# Tuning a minibinder against a DUF3630 family protein

The target was a DUF3630 family protein from Niastella.

Target sequence: MILQTVNGYCEAVLMGVCDAALFHKTTEWLCEKIGITFKSKIEQAGSLVWQFQFEGAMMVLRYDPEAGIFICPAAFSQATGDDQAAFKKLAETLYAS

Starting binder: DPSVTVEIDDDADAADIRLFLEAVLYFMRRRYRRFRRRLRRAGGGAGAAEARFERYLRARLRPILRAIQEQSPELEFDEDEDFDAIFN

The predicted pose of the binder on its target:
Amino acid sequence: MILQTVNGYCEAVLMGVCDAALFHKTTEWLCEKIGITFKSKIEQAGSLVWQFQFEGAMMVLRYDPEAGIFICPAAFSQATGDDQAAFKKLAETLYAS
Amino acid sequence: DPSVTVEIDDDADAADIRLFLEAVLYFMRRRYRRFRRRLRRAGGGAGAAEARFERYLRARLRPILRAIQEQSPELEFDEDEDFDAIFN
Repeated sequence: MILQTVNGYCEAVLMGVCDAALFHKTTEWLCEKIGITFKSKIEQAGSLVWQFQFEGAMMVLRYDPEAGIFICPAAFSQATGDDQAAFKKLAETLYAS
Repeated sequence: DPSVTVEIDDDADAADIRLFLEAVLYFMRRRYRRFRRRLRRAGGGAGAAEARFERYLRARLRPILRAIQEQSPELEFDEDEDFDAIFN
């Protein structure tokens, strides 16, 4: 499930407000379904940011307890054309699921 | 108070770590801006409450910056610039 919101960078909203259990299920699904491996991770005050690489581009999966679950290129507004293309392909893959 | 947990990938190079830092700064900036919006909606002029939250975020960011700097000594960043990016 994916929504695309663009204002200076590409972002996909996977889920609205939800609990962290759903985030962890989402990480398991991403590993199993699209074969990614998570890299650096941070948890702070109930929020989570997990990095992963997809087709040569770095992405972040983010959880915010007040907003939901999001994916975007790790470079945000500095994402290259290649980063944006990889992100769009990821979004298409998630939508087809 | 929830702890900060940071896990840096052993294979991360300097570019990967810079991208990770940018995600952290972006995330903290959004928390700060959300806090300010809530404060304005409550009618507060904000001074003390805003300063208190700013001190809280600085205390959360410094250990992360130290951990990143230790793993990537060649990475150039300025702590004051990072805080400025969050609060301004």

All structures and effects of sequence changes described here were inferred from computer predictions, not measured.

## 1. I8R and R30Y

The first mutant changed binder I to R at position 8 and R to Y at position 30. I8 had grazed target S40, while R30 formed a salt bridge with target E11 near the like-charged R62. The predicted verdict for binding was severe impairment, and the starting design remained the incumbent. No reliable pose emerged, so neither substitution could be singled out.

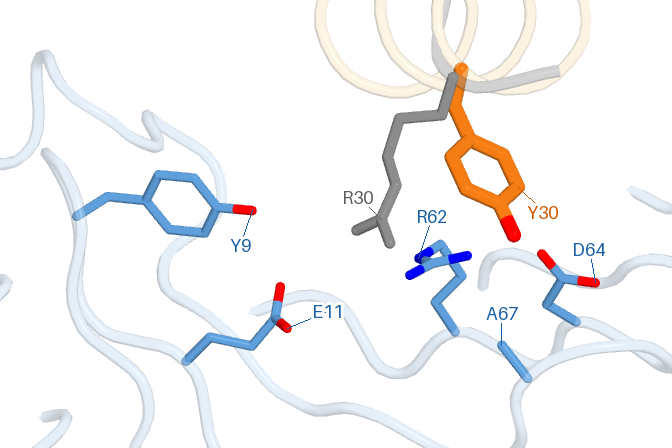
R30Y laid onto the earlier pose near target Y9, E11, R62, D64 and A67, with the old side chain gray, the new one orange and target residues blue. These views use one predicted model apiece and draw its polar contacts as dashes; a bond that most other predictions lack is treated as absent in the text.

## 2. L19E and R60H

L to E at position 19 replaced a first-helix leucine resting on target M58, A74 and A75. R to H at position 60, in the second helix, replaced an arginine lying against target Q44. The pair was predicted to benefit binding and became the incumbent. E19 had no persistent contact, while H60 made a backbone hydrogen bond to Q44. That bond may have helped, but neither change was tested alone.

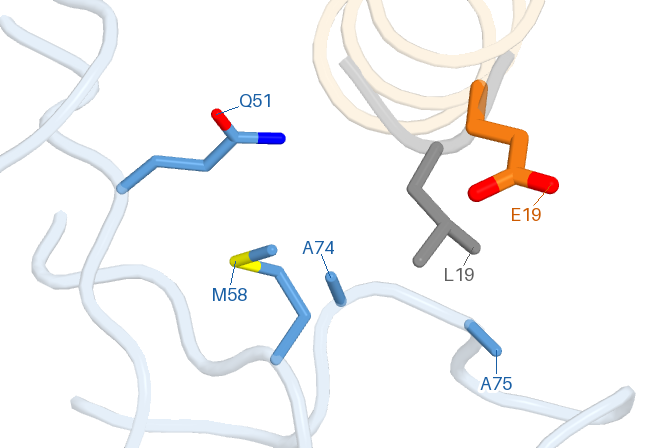
L19E with target Q51, M58, A74 and A75.

## 3. D16Q

Next came D to Q at position 16, a first-helix site that now had no lasting hold on the target. This variant looked like a worse binder than the incumbent in the model. Q16 only brushed target Q51, and binder F20 and V24 slipped off target V49. Why a change at so loosely engaged a site mattered was unclear.

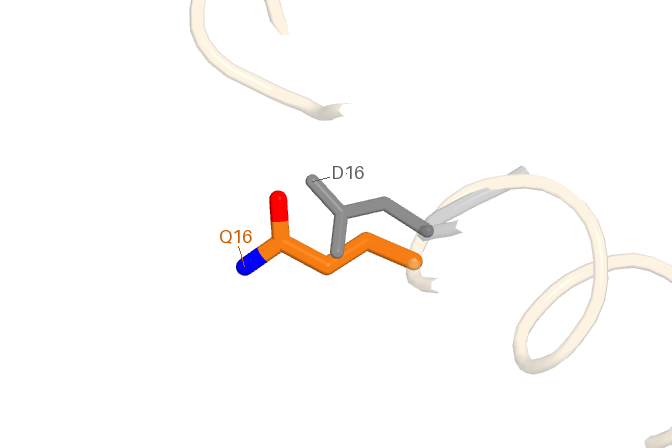
D16Q, with no target residue close enough to draw.

## 4. I8E and F27E

I to E at position 8, a loop site skimming target S40, came with F to E at position 27. F27 had nestled among target V49, V60, R62, C72 and F76. The computed verdict was a large impairment, with no dependable pose. Burying a carboxylate among mostly nonpolar neighbors could be costly, though position 8 might also have contributed.

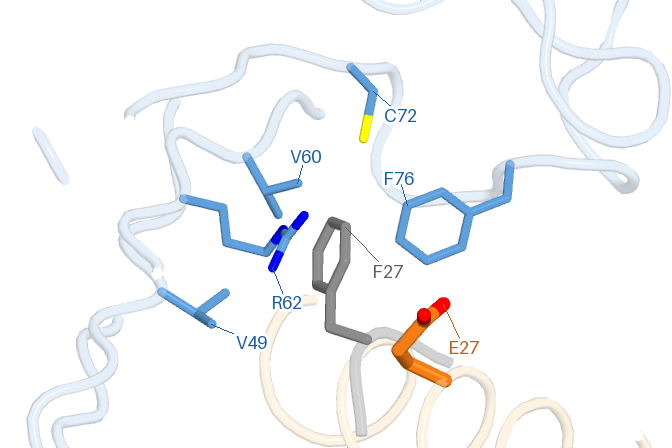
F27E laid onto the earlier pose, with target V49, V60, R62, C72 and F76.

## 5. R31E and H60N

This mutant combined R to E at position 31 with H to N at position 60. R31 had hydrogen-bonded to target S47 and the A45 backbone, and H60 had its backbone bond to target Q44. The changes were predicted to be highly detrimental, and the model could not place the binder with certainty. Glutamate cannot donate hydrogen bonds as arginine does, which is one possible cause.

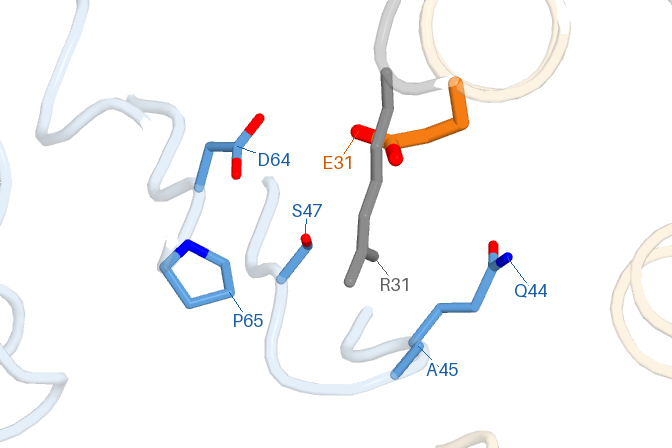
R31E with target Q44, A45, S47, D64 and P65.

## 6. R30Q and D82S

R to Q at position 30 replaced a side chain that touched target V6, hydrogen-bonded to Y9 and paired with E11. D to S at position 82 altered a third-helix residue without stable target contact. The variant looked like a weaker binder in the prediction. Q30 merely grazed target N7 and S82 stayed unengaged, so losing arginine's reach and charge was the likelier explanation.

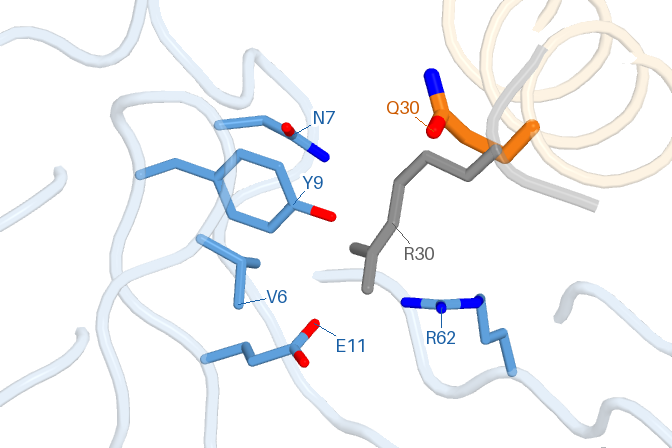
R30Q with target V6, N7, Y9, E11 and R62.

## 7. E7K

E to K at position 7 reversed a charge on the binder's strand. E7 had held target K41 through a backbone hydrogen bond, packing and a salt bridge. Binding was predicted to be impaired. K7 kept only the backbone bond, and setting one lysine beside another probably turned attraction into repulsion.

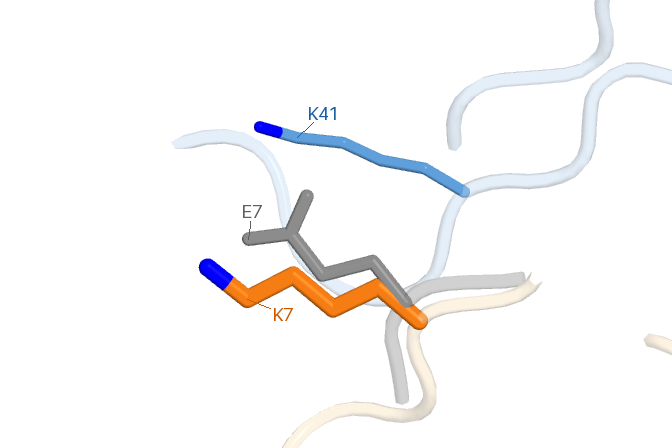
E7K with target K41.

## 8. V24Y

V to Y at position 24 enlarged a first-helix residue that sat against target V49. This was predicted to be strongly detrimental. Y24 reached both I42 and V49 on the target, but binder S3 lost its backbone bond to target A45. The ring may have been too bulky, nudging the paired strands out of alignment.

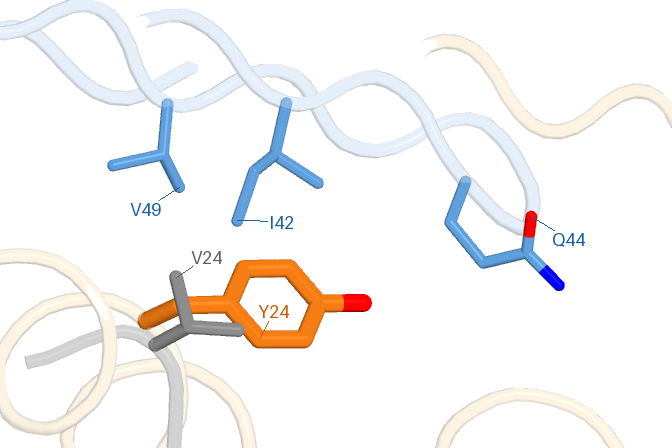
V24Y with target I42, Q44 and V49.

## 9. E7F and I8F

E to F at position 7 removed the salt-bridge partner of target K41, and I to F at position 8 put a ring where isoleucine had brushed target S40. The mutant looked like a far worse binder computationally, with no credible docked arrangement. The lost charge pair or the added bulk may have disturbed strand pairing.

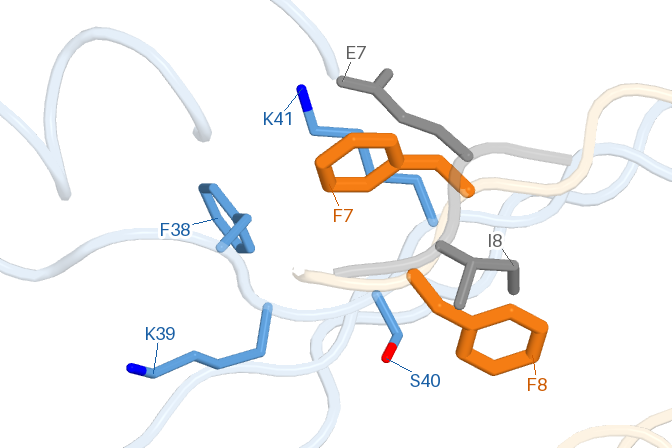
E7F and I8F with target F38, K39, S40 and K41.

## 10. R30Y and I64V

R to Y at position 30 returned, now with I to V at position 64. R30 had engaged target V6, Y9 and E11, and second-helix I64 had leaned on target I42 and Q44. The predicted verdict was impairment. V64 kept both partners, whereas Y30 only skimmed target D64, A67 and F70, again suggesting that arginine was hard to replace.

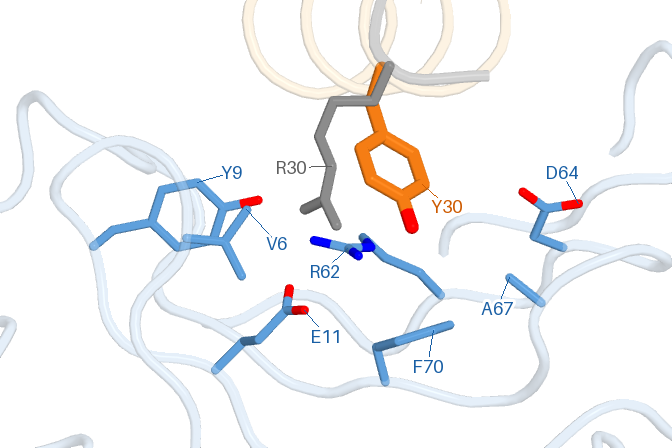
R30Y with target V6, Y9, E11, R62, D64, A67 and F70.

## 11. F20Q and H60Q

F to Q at position 20 replaced a ring covering target S40, K41, I42, V49 and Q51. H to Q at position 60 changed the residue bonded to target Q44. Together they were predicted to be very harmful, leaving the pose unresolved. A polar amide may cover the patch around I42 poorly, although the loss of histidine could also have mattered.

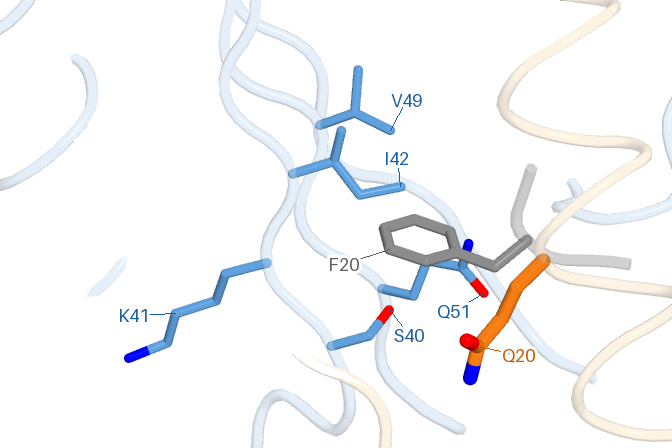
F20Q with target S40, K41, I42, V49 and Q51.

## 12. F20L and F27Q

This mutant carried F to L at position 20 and F to Q at position 27. The first ring had lain across target S40, K41, I42, V49 and Q51, and the second against V49, V60, R62, C72 and F76. In the model it looked like a far better binder, and it became the incumbent.

L20 still covered target S40, I42 and Q51. Q27 retained packing on V49 and R62 while hydrogen-bonding to R62 and the backbones of L48 and Y63. Binder D16 and E19 also settled onto the target. Smaller side chains may have let the helix seat better, and a neutral amide can both donate and accept hydrogen bonds, unlike the glutamate tried earlier. The credit belonged to the pair.

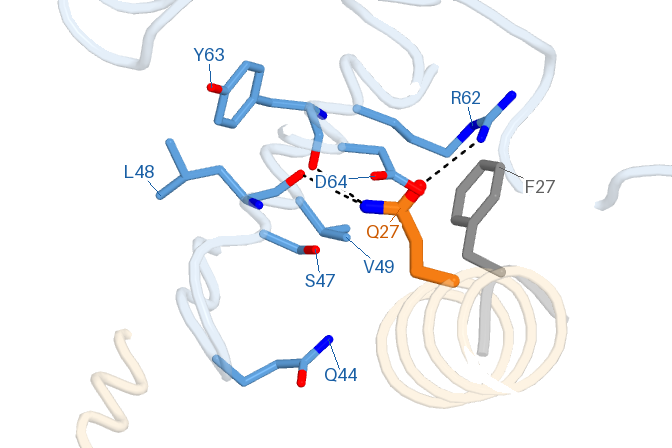
F27Q with target Q44, S47, L48, V49, R62, Y63 and D64.

## 13. V24Q and F83A

V to Q at position 24 changed a residue now resting on target I42. F to A at position 83 shrank a third-helix residue with no regular target partner. The computed verdict was impairment. Q24 kept I42 and added a hydrogen bond to target Q44, so its contacts did not explain the loss. Removing F83 may have loosened the binder's own fold.

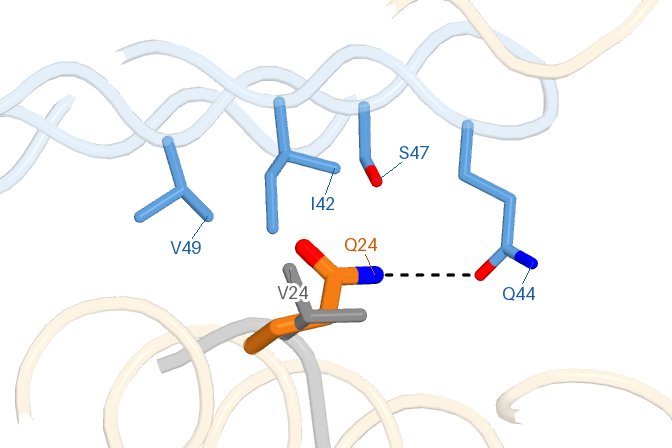
V24Q with target I42, Q44, S47 and V49.

## 14. V4R and R31Q

V to R at position 4 replaced a strand residue touching target Q44, and R to Q at position 31 replaced one bonded to the target's A45 backbone. The combination was predicted to be roughly neutral, and the incumbent stayed. R4 found no firm partner and Q31 only brushed target A45 and S47, though new bonds from binder Q27 to target S47 and D64 may have compensated.

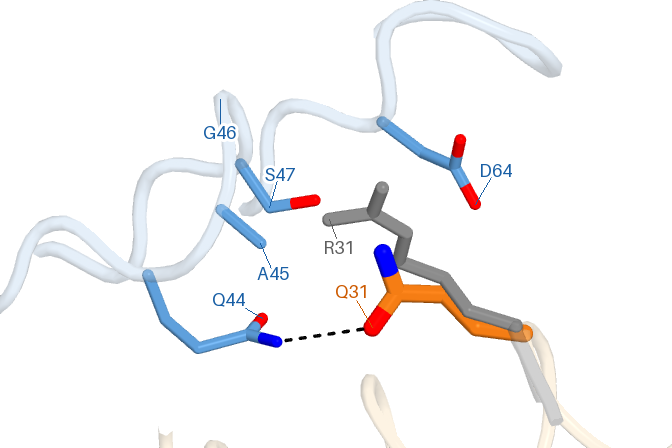
R31Q with target Q44, A45, G46, S47 and D64.

## 15. R31Q

R to Q at position 31 was then made alone, again replacing the arginine bonded to target A45. This variant looked like a better binder in the prediction and became the incumbent. Q31 hydrogen-bonded to target Q44 and S47, suggesting that a shorter, neutral amide suited this polar turn. V4R had apparently masked the gain in the previous mutant.

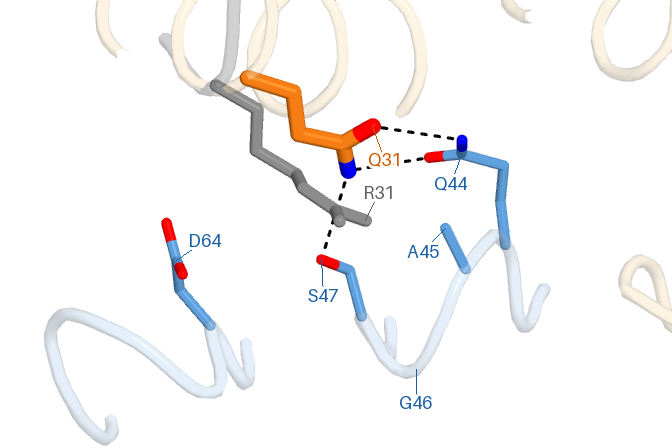
R31Q with target Q44, A45, G46, S47 and D64.

## 16. D16Q and E22D

D to Q at position 16 came with E to D at position 22. D16 now touched target M58 and made a backbone hydrogen bond to Q51, while E22 rested on target F76. The predicted verdict was essentially no change, so neither was kept. Q16 preserved both interactions and the shorter D22 just reached F76. The cost seen earlier for D16Q may have depended on its surroundings.

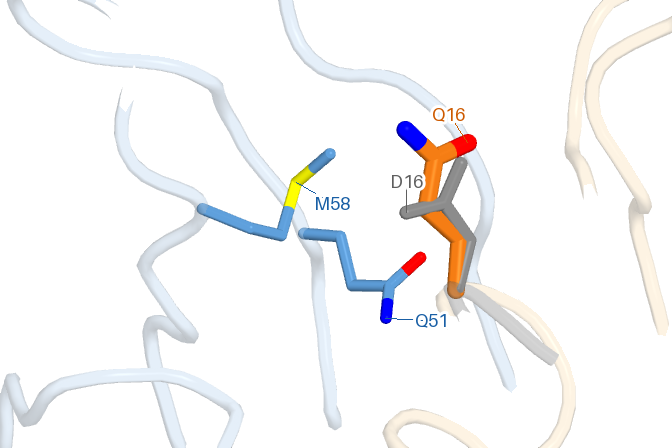
D16Q with target Q51 and M58.

## 17. V24W and R38Y

V to W at position 24 enlarged the residue against target I42, and R to Y at position 38 replaced the salt-bridge partner of target E66. These were predicted to be severely detrimental. W24 reached target I42 and Q44, but Y38 was unengaged, and binder D16, E19 and E22 lost packing contacts. As with tyrosine, a large ring at 24 may have displaced the binder, with the broken salt bridge possibly adding to the cost.

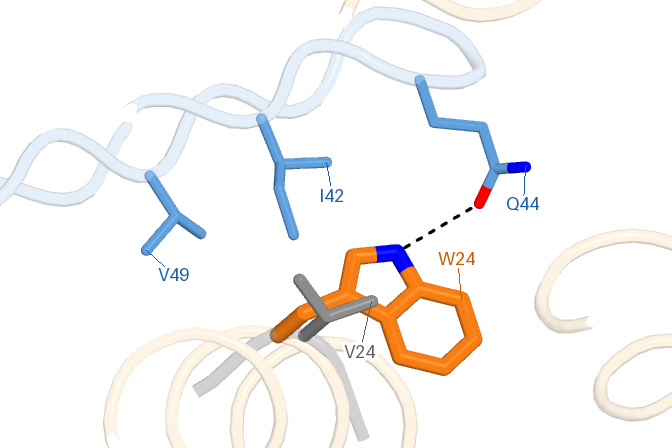
V24W with target I42, Q44 and V49.

## 18. T5K

T to K at position 5 changed a strand residue joined backbone to backbone with target E43. The modelled variant looked neither better nor worse and was not adopted. K5 kept that bond and lay against E43 without forming a salt bridge. The backbone probably did most of the work here.

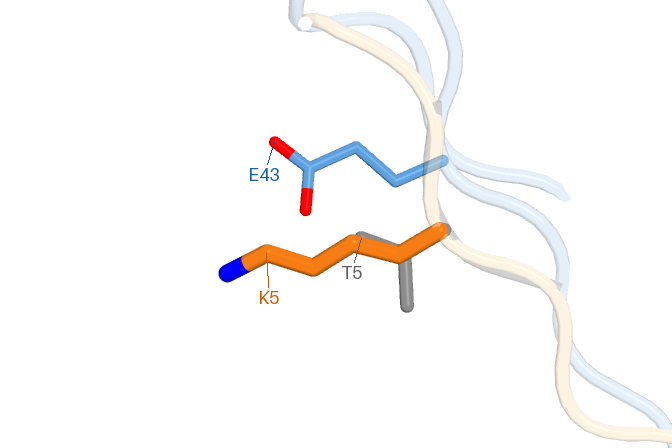
T5K with target E43.

## 19. V24Q

V to Q at position 24, against target I42, was now made alone. Predicted binding was about unchanged, and the incumbent stood. Q24 kept I42 and hydrogen-bonded to target Q44, to no net benefit. This pointed toward F83A as the liability in mutant 13, although position 31 had also changed since then.

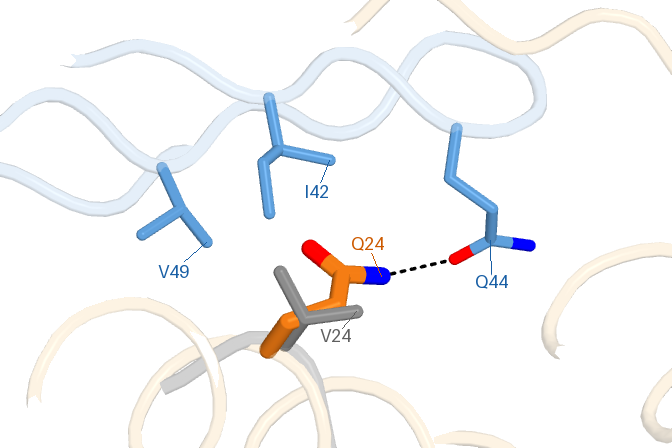
V24Q with target I42, Q44 and V49.

## What this target wants

The best design was mutant 15, carrying L19E, F20L, F27Q, R31Q and R60H. It had a confidently modelled interface and was predicted to bind far better than the starting design.

Final binder: DPSVTVEIDDDADAADIRELLEAVLYQMRRQYRRFRRRLRRAGGGAGAAEARFERYLRAHLRPILRAIQEQSPELEFDEDEDFDAIFN

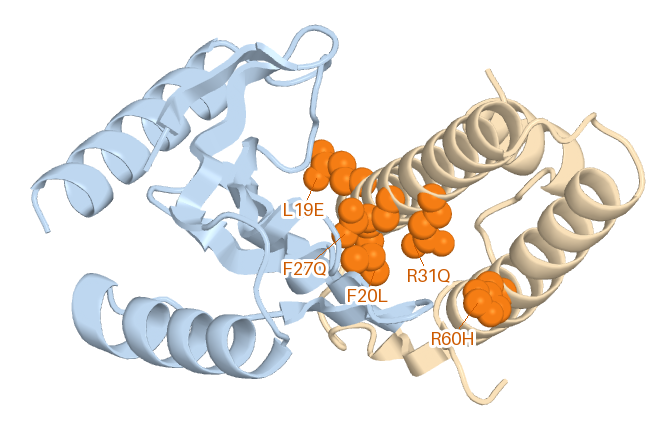
The final complex, with the target pale blue, the binder pale orange and the changed side chains as orange spheres.

The predictions favored a binder strand paired through positions 3, 5 and 7 with target A45, E43 and K41. Position 5 tolerated lysine, but position 7 preferred glutamate.

Along the first helix, they favored modest nonpolar side chains around target I42: leucine at 20 and valine at 24, where glutamine was also tolerated. Neutral amides at 27 and 31 supplied hydrogen bonds around target Q44, S47 and R62, while binder Y26 lay against target Y9 and F76. Arginines at 30, 34 and 38 faced the target's acidic D64 and E66. From the second helix, H60 and I64 covered target Q44.

The predictions argued against large rings at 24 and a positive charge at 7. On the less certain evidence of paired substitutions, they also disfavored glutamate at 27 or 31, glutamine at 20, and replacing binder V4, I8, R30 or H60.